# Mutating a minibinder against a ClbS/DfsB family protein

The target is a ClbS/DfsB family four-helix bundle protein from an Anaerolineae bacterium.

Target sequence: MSDTDASLNKDALIKSITDAWNELHHFIGSLSTEQLTVPTDATGWTVKDHIIHLATWEKGTVAMMAGESKREVMDIPLEVWEQDDDPINAVIQQRYHDMPLDEVMRTFEEVHSSLLAKLNSMTDADLQQPYKHYFPDSTDEHAMLEWVKFDIVQHFKDHIPWMAAITEEA

Starting binder, the first template: MTRTEQIKAVFDEILEANAAGNLKEIIRSASAALSRFSVDELSDAFREYGREHPLTLEQTKAILKAIYRIFKEP

The two are predicted to dock like this:
């Protein structure tokens, strides 16, 4: 409960995002090109697949902050979107699995720059509006800031141990 | 029961259901029970829970599926 202002303001959000981005890139930077591109988890994902997955969902979050459809920006068929996340993530993985590592990394940097640019254009008041303000068909009352924090900070952090497991099994 | 304890009780239910092969049967109700908490409350409870319970990657994913469901609207 302490620091509610810190957790509900733009500067604190950007710091949390930057910390998660830096942690993620320190992990990625510890890996060889072979470790990034060759070993797979049980579902066939390489570390590179995890990276473009994060970039793709971040692109969706940029759209969300503009009141636009994540699904449309991520180009996911409606029938797939309406299922659990696993089918959505499978479409993304299959679509980009062959993308070269250099292109994956450039894409992630470009999308992340877009996220930061969008955040910088918004006020604290914009970010404190509930999700349903942006998407009136929803009943969700979490602040837009909370959605962004979960979509980015938690999501980046969640994938690190999953990626690390891929490299340890190889 | 504190708010953190309420969240952790839902995590317990998720892990029990996952172990029994019933996660899909309870995921919607678990997500609904979690939806009233802030992102910070959920994140703090999740971090605390992991310190108290050494979780496998599969167990972590099961809990996160319920939380991600809260934040997955179009």
């Amino acid at each position: 409960m302490s620091d509610t202002d810190a957790s509900l303001n733009k500067d604190a959000l950007i710091k949390s995002i930057t910390d998660a981005w830096n942690e993620l890139h320190h992990f990625i930077g510890s890996l060889s090109t072979e470790q990034l591109t060759v070993p797979t988890d049980a579902t066939g994902w390489t570390v590179k697949d995890h990276i473009i997955h994060l970039a793709t969902w971040e692109k969706g979050t940029v759209a969300m902050m503009a009141g636009e459809s994540k699904r449309e920006v991520m180009d996911i068929p409606l029938e797939v979107w309406e299922q659990d996340d696993d089918p959505i993530n499978a479409v993304i993985q299959q679509r980009y699995h062959d993308m070269p590592l250099d292109e994956v990394m450039r894409t992630f940097e470009e999308v992340h720059s877009s996220l930061l640019a969008k955040l910088n254009s918004m006020t604290d008041a914009d970010l404190q509006q509930p999700y349903k303000h942006y998407f009136p068909d929803s009943t969700d009352e979490h602040a837009m800031l909370e959605w962004v924090k979960f979509d980015i900070v938690q999501h980046f952090k969640d994938h690190i141990p999953w990626m690390a497991a891929i490299t340890e099994e190889a | 029961m504190t708010r953190t304890e309420q969240i952790k009780a839902v995590f317990d239910e998720i892990l029990e259901a996952n172990a029994a092969g019933n996660l899909k049967e309870i995921i919607r109700s678990a997500s609904a029970a979690l939806s009233r908490f802030s992102v910070d409350e959920l994140s703090d409870a999740f971090r605390e829970y992991g310190r108290e319970h050494p979780l496998t990657l599969e167990q972590t994913k099961a809990i996160l599926k319920a939380i991600y469901r809260i934040f997955k609207e179009p």

All structures and binding effects described here are computed predictions, not measurements.

## Helix 4 and its neighbours

What does Ile70Ser do, given that the binder's Ile70, in helix 4, only grazes the target's Asp140, His142 and Trp147?

The variant is expected to be a much weaker binder. Serine still brushes Asp140 and Trp147, and so small a change in contacts does not explain the drop. Isoleucine may help support the binder's own helix.

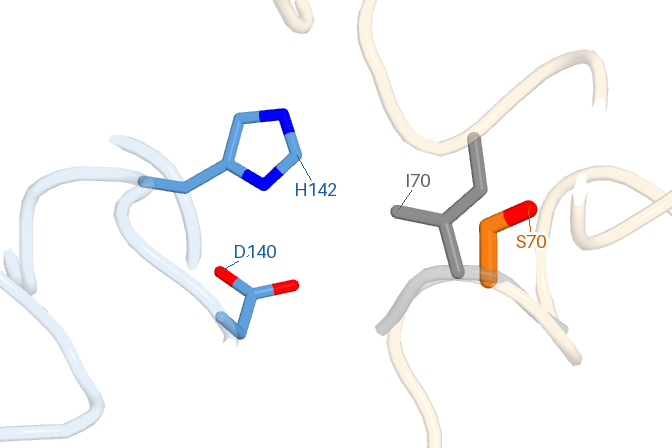
Ile70Ser near the target's Asp140 and His142, with the old side chain gray, the new one orange and target residues blue. In every panel, a dashed line is a polar contact in that particular model; a bond that most other predictions lack is treated as absent in the text.

Leu64, also in helix 4, rests against the target's Asp158 and Trp162. How does its isomer fare in Leu64Ile?

Weaker binding is predicted. Isoleucine reaches the same partners, so shape is the likely cause: it branches closer to the backbone, which may suit both the helix and this surface less well.

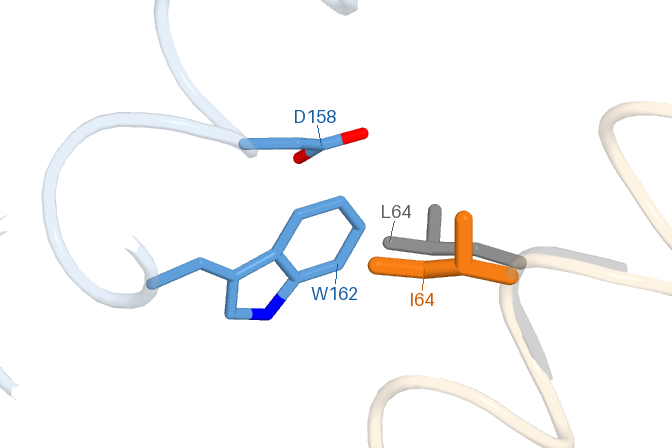
Leu64Ile beside the target's Asp158 and Trp162.

What follows from His53Asn/Ile70Val/Lys72Arg? The binder's His53 is a loop residue with no lasting target contact, and Ile70 lies at the rim. Lys72, in the tail, leans on the target's Asp85 and hydrogen-bonds to the backbone of Trp81 and Gln83.

Predicted binding is about unchanged, and the template stays. Asn53 remains uninvolved, while Arg72 keeps the backbone bonds and forms a salt bridge with Asp85. Val70 retains isoleucine's light contacts, suggesting that a smaller hydrophobic residue can serve there.

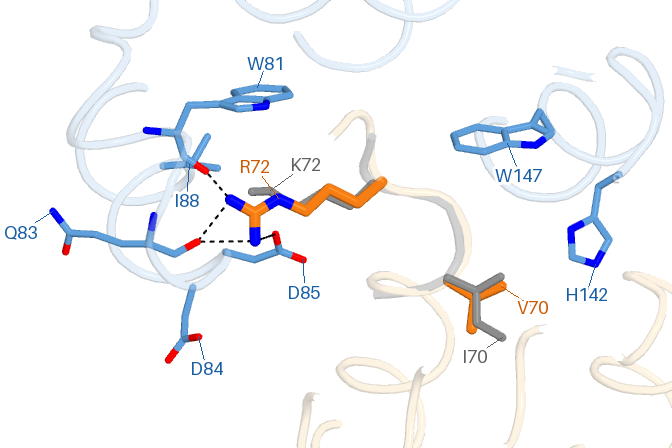
Lys72Arg and Ile70Val with the target's Trp81, Gln83, Asp85, His142 and Trp147.

## Helix 3, the loop before it and the Trp162 patch

The binder's Val39, in helix 3, lies against the target's Glu146 and Lys149, while Leu57 and Lys61 in helix 4 cover Trp162. What is the effect of Val39Ala/Leu57Ala/Lys61Arg?

This variant is expected to be a weaker binder. Ala39 keeps a backbone hydrogen bond to Glu146 but loses Lys149, and Ala57 no longer reaches Trp162. Arg61 adds a salt bridge with the target's Asp86, and a few polar contacts appear elsewhere. The lost nonpolar packing probably outweighs these gains, though no mutation is isolated.

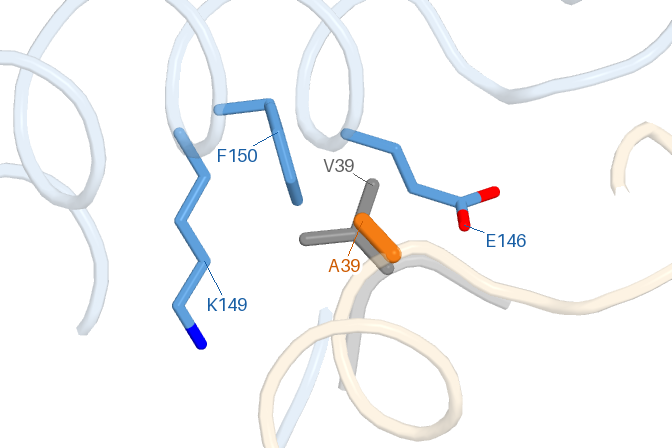
Val39Ala near the target's Glu146, Lys149 and Phe150.

In the loop before helix 3, Ser38 makes only glancing contact with the target's His142 and Glu146. What happens with Ser38His?

The variant is expected to be a stronger binder and becomes the template. Histidine settles against Glu146 and reaches Thr4 and Leu8 near the target's N-terminus. Its ring probably covers surface that serine is too short to use.

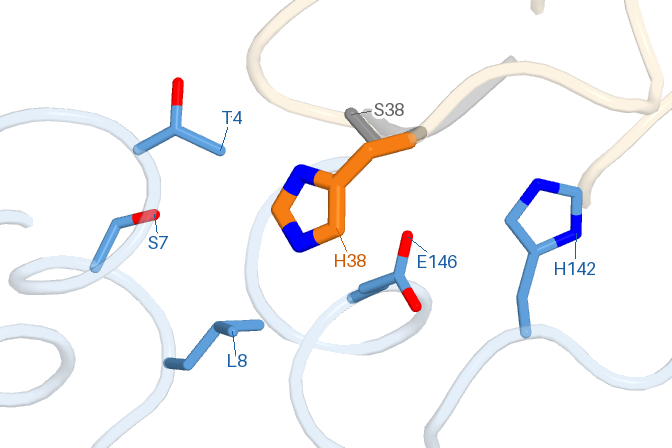
Ser38His with the target's Thr4, Leu8, His142 and Glu146.

How does Asn22Ala/His38Ser/Lys61Arg compare? Asn22, in the binder's helix 2, has no regular target partner; His38 meets the target's Thr4, Leu8 and Glu146; and Lys61 lies on Trp162.

The prediction is weaker binding, so His38 stays. Ala22 is uninvolved and Arg61 again pairs with Asp86, but Ser38 gives up the ring's packing. That loss is the likeliest cause, since the opposite mutation helped on its own.

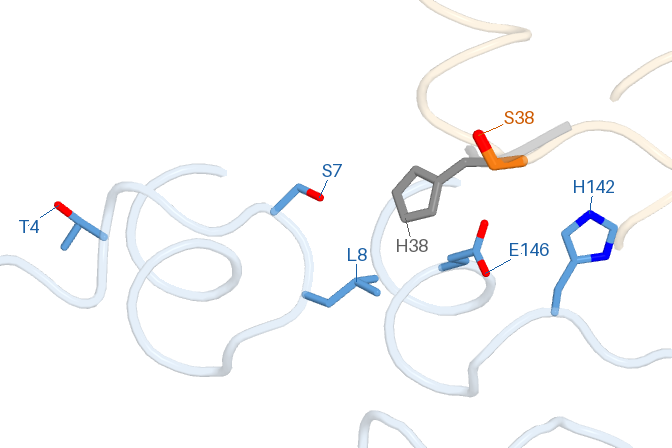
His38Ser with the target's Thr4, Leu8, His142 and Glu146.

## The C-terminal tail and its surroundings

The binder's Leu57 and Lys61 both contact the target's Trp162, and its terminal Pro74 skims Tyr131. What does Leu57Ile/Lys61Gln/Pro74Asn change?

Expected binding is much the same, and the template is kept. Ile57 and Gln61 both stay on Trp162, while Asn74 has no consistent partner. The tryptophan seems to accept different side chains that are long enough to reach it.

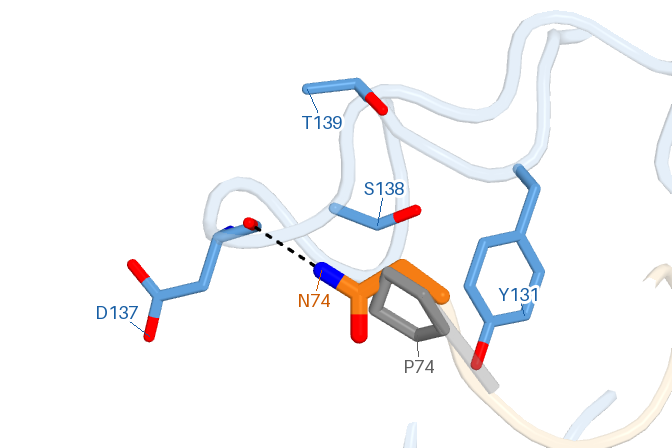
Pro74Asn near the target's Tyr131 and residues 137 to 139.

What about Lys61Arg/Lys72Arg/Glu73Gly? In this template, Lys61 lies on the target's Trp162. The tail residues Lys72 and Glu73 both lean on Trp81, with Lys72 also bonding to its backbone.

A stronger binder is expected, and all three mutations enter the template. Arg61 adds the Asp86 salt bridge. Arg72 lies against the target's Trp81 and Ile88, pairs with Asp85, and hydrogen-bonds to the Gln83 backbone and, through its own backbone, to Lys70. The backbones of Gly73 and Pro74 bond to Trp81, and Pro74 settles on Tyr131.

Arginine suits this acidic region, and glycine may let the tail bend into place. Each arginine has appeared before without a net gain, however, and the credit cannot be divided.

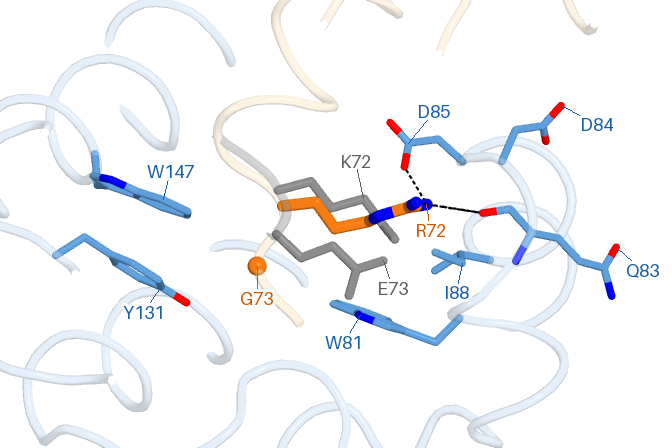
Lys72Arg and Glu73Gly with the target's Trp81, Gln83, Asp85, Ile88 and Tyr131.

The binder's Lys24, in helix 2, has no persistent contact. Ser43, in helix 3, hydrogen-bonds to the target's Gln154, and Gly73 to Trp81. How does Lys24Arg/Ser43Glu/Gly73Asp fare?

Predicted binding falls sharply. Arg24 just reaches the target's Asp84, and Glu43 trades Gln154 for a Lys149 salt bridge and contact with Phe150. Asp73 lies against Tyr131 and Trp147, and the tail loses its backbone bonds to the target's Trp81 and Lys70. A displaced tail is a plausible cause, though position 43 may contribute.

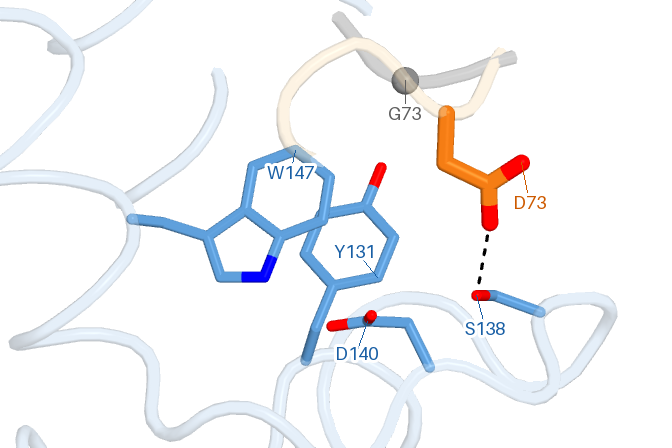
Gly73Asp near the target's Tyr131, Asp140 and Trp147.

## The face of helix 4

The binder's Phe71 sits among the target's His142, Trp147 and Phe150. What does an added hydroxyl do in Phe71Tyr?

The result is expected to be a far weaker binder. The partners are unchanged, so contacts alone do not account for it. The hydroxyl may crowd this aromatic pocket or be buried without a hydrogen-bond partner.

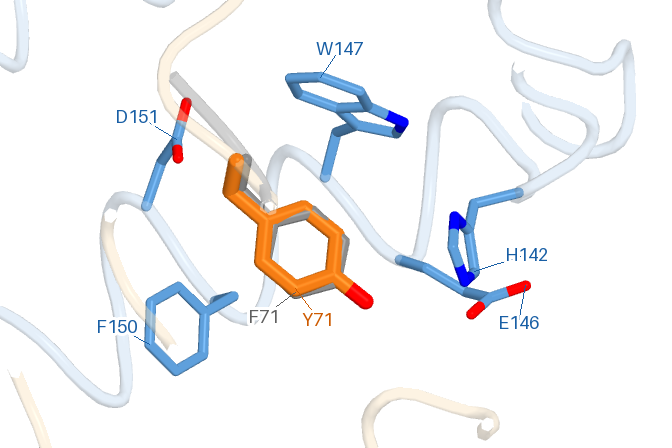
Phe71Tyr among the target's His142, Trp147 and Phe150.

Nearby, the binder's Tyr68 contacts the target's Phe150 and His155 and hydrogen-bonds to Asp158. What is the effect of Tyr68Leu?

Binding is predicted to be much weaker. Leucine keeps only Phe150, and Pro74 loses its bond to the target's Trp81. A purely hydrophobic side chain probably suits these polar surroundings poorly.

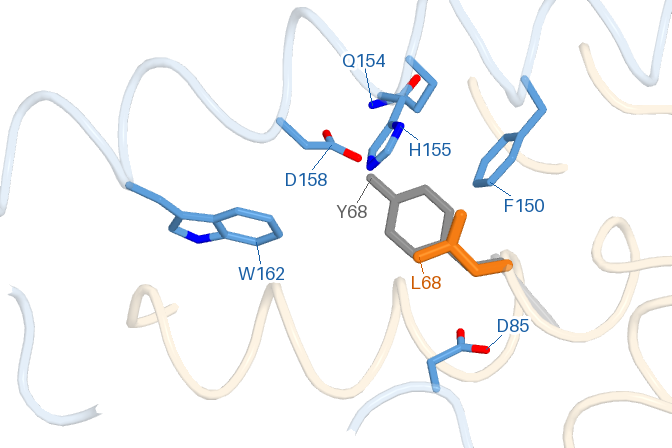
Tyr68Leu with the target's Phe150, His155 and Asp158.

And what if the same tyrosine, with its Phe150, His155 and Asp158 contacts, undergoes Tyr68Ser?

This variant is expected to bind about as well as the template, which is retained. Serine touches Phe150 and hydrogen-bonds to the target's Asp85, while Pro74 shifts from Trp81 and Tyr131 to the target's Ser69 and Phe135. Tyrosine and serine both offer a hydroxyl to an aspartate, which may matter more than size, although the rearranged tail could also compensate.

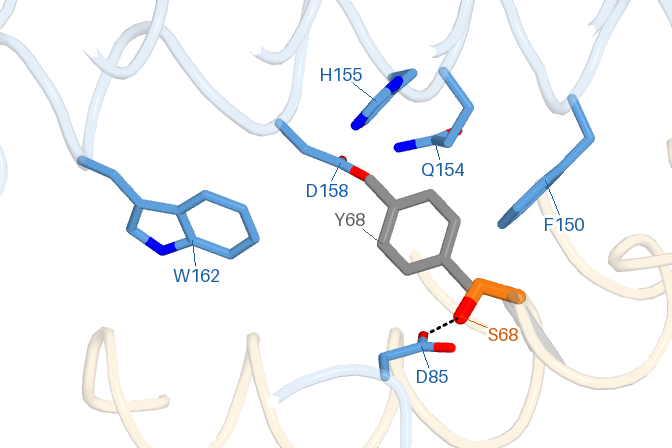
Tyr68Ser with the target's Asp85, Phe150 and Asp158.

The binder's Leu64 meets the target's Asp158 and Trp162, Lys65 forms a salt bridge with Asp86, and Ile70 sits at the rim by Trp147. What follows from Leu64Tyr/Lys65Asn/Ile70Gln?

A much weaker binder is expected. Tyr64 gains a hydrogen bond to the target's His155, but Asn65 loses the salt bridge and Gln70 makes only faint contact. Elsewhere contacts shift, with Leu57 leaving Trp162 and Tyr68 leaving His155. Crowding at 64, lost charge at 65 and a polar residue at 70 could each contribute.

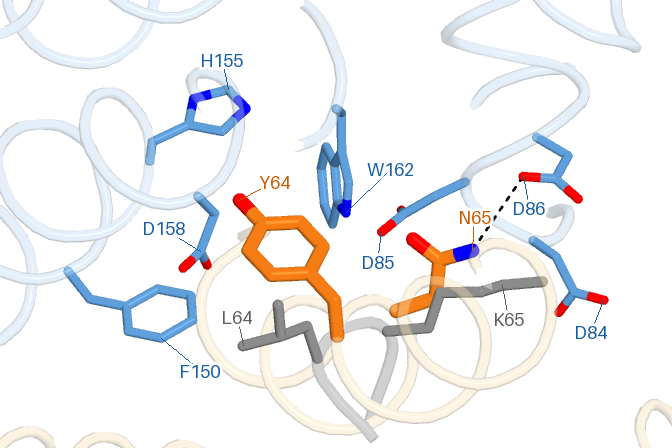
Leu64Tyr and Lys65Asn with the target's Asp86, His155, Asp158 and Trp162.

## The edges of the interface

What does Lys24Arg do alone, at a helix 2 position with no lasting target contact?

Predicted binding hardly moves, and the template keeps lysine. Arg24 forms a salt bridge with the target's Asp84, while His38 loses contact with Leu8. An exposed ion pair probably adds little. The result also points to positions 43 and 73 as the source of the drop with Lys24Arg/Ser43Glu/Gly73Asp.

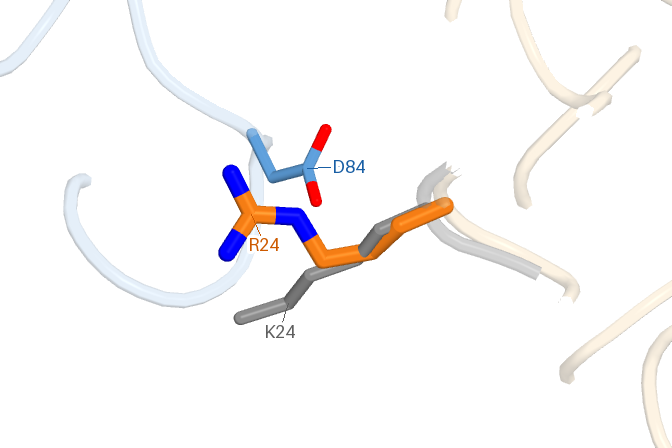
Lys24Arg beside the target's Asp84.

The binder's loop residue Phe37 bonds through its backbone to the target's His142. Asp40, in helix 3, pairs with Lys149, and Gly73 bonds to Trp81. How does Phe37His/Asp40Tyr/Gly73Arg fare?

This is expected to be a far weaker binder. His37 keeps the backbone bond, but Tyr40 exchanges the salt bridge for contact with the target's Thr4, and Arg73 loses the Trp81 bond. Ser43 also parts from Gln154, and Arg72 from the target's Lys70. With several anchors disturbed, no single mutation can be blamed.

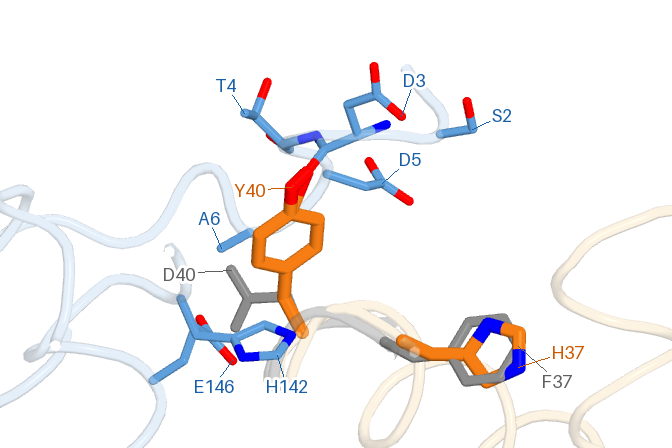
Asp40Tyr and Phe37His near the target's Thr4, His142 and Glu146, with the old binder laid onto the new pose.

## What this target wants from a binder

The best design carries Ser38His/Lys61Arg/Lys72Arg/Glu73Gly. It is expected to be a stronger binder than the starting design, and its interface is modelled with confidence.

Final sequence: MTRTEQIKAVFDEILEANAAGNLKEIIRSASAALSRFHVDELSDAFREYGREHPLTLEQTRAILKAIYRIFRGP

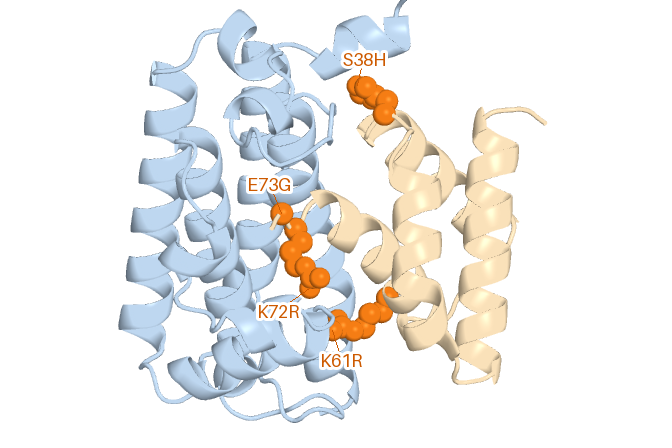
The final complex, with the target pale blue, the binder pale orange and side chains that differ from the start as orange spheres.

The predictions favor a helix 4 that fits the target's aromatic residues closely: Phe71 among His142, Trp147 and Phe150, Ile67 on Phe150, and Leu64 on Trp162, joined by side chains at 57 and 61 long enough to reach that ring. Position 68 does best with a hydroxyl for a nearby aspartate, and position 70 with a branched hydrophobic residue.

Around this core, the favored design sets Arg61, Lys65 and Arg72 against the target's Asp85 and Asp86, with glycine at 73 in the tail. On the other side, His38 and Val39 cover the target's Glu146, Asp40 pairs with Lys149, and Ser43 bonds to Gln154.

The predictions argue against tyrosine at 71, isoleucine at 64, leucine at 68 and serine at 70. Less certainly, since these mutations come in groups, they also disfavor alanine at 39 and 57, charged residues at 73, and giving up the polar contacts at 40, 43 and 65. An extra salt bridge at the edge does not by itself improve predicted binding.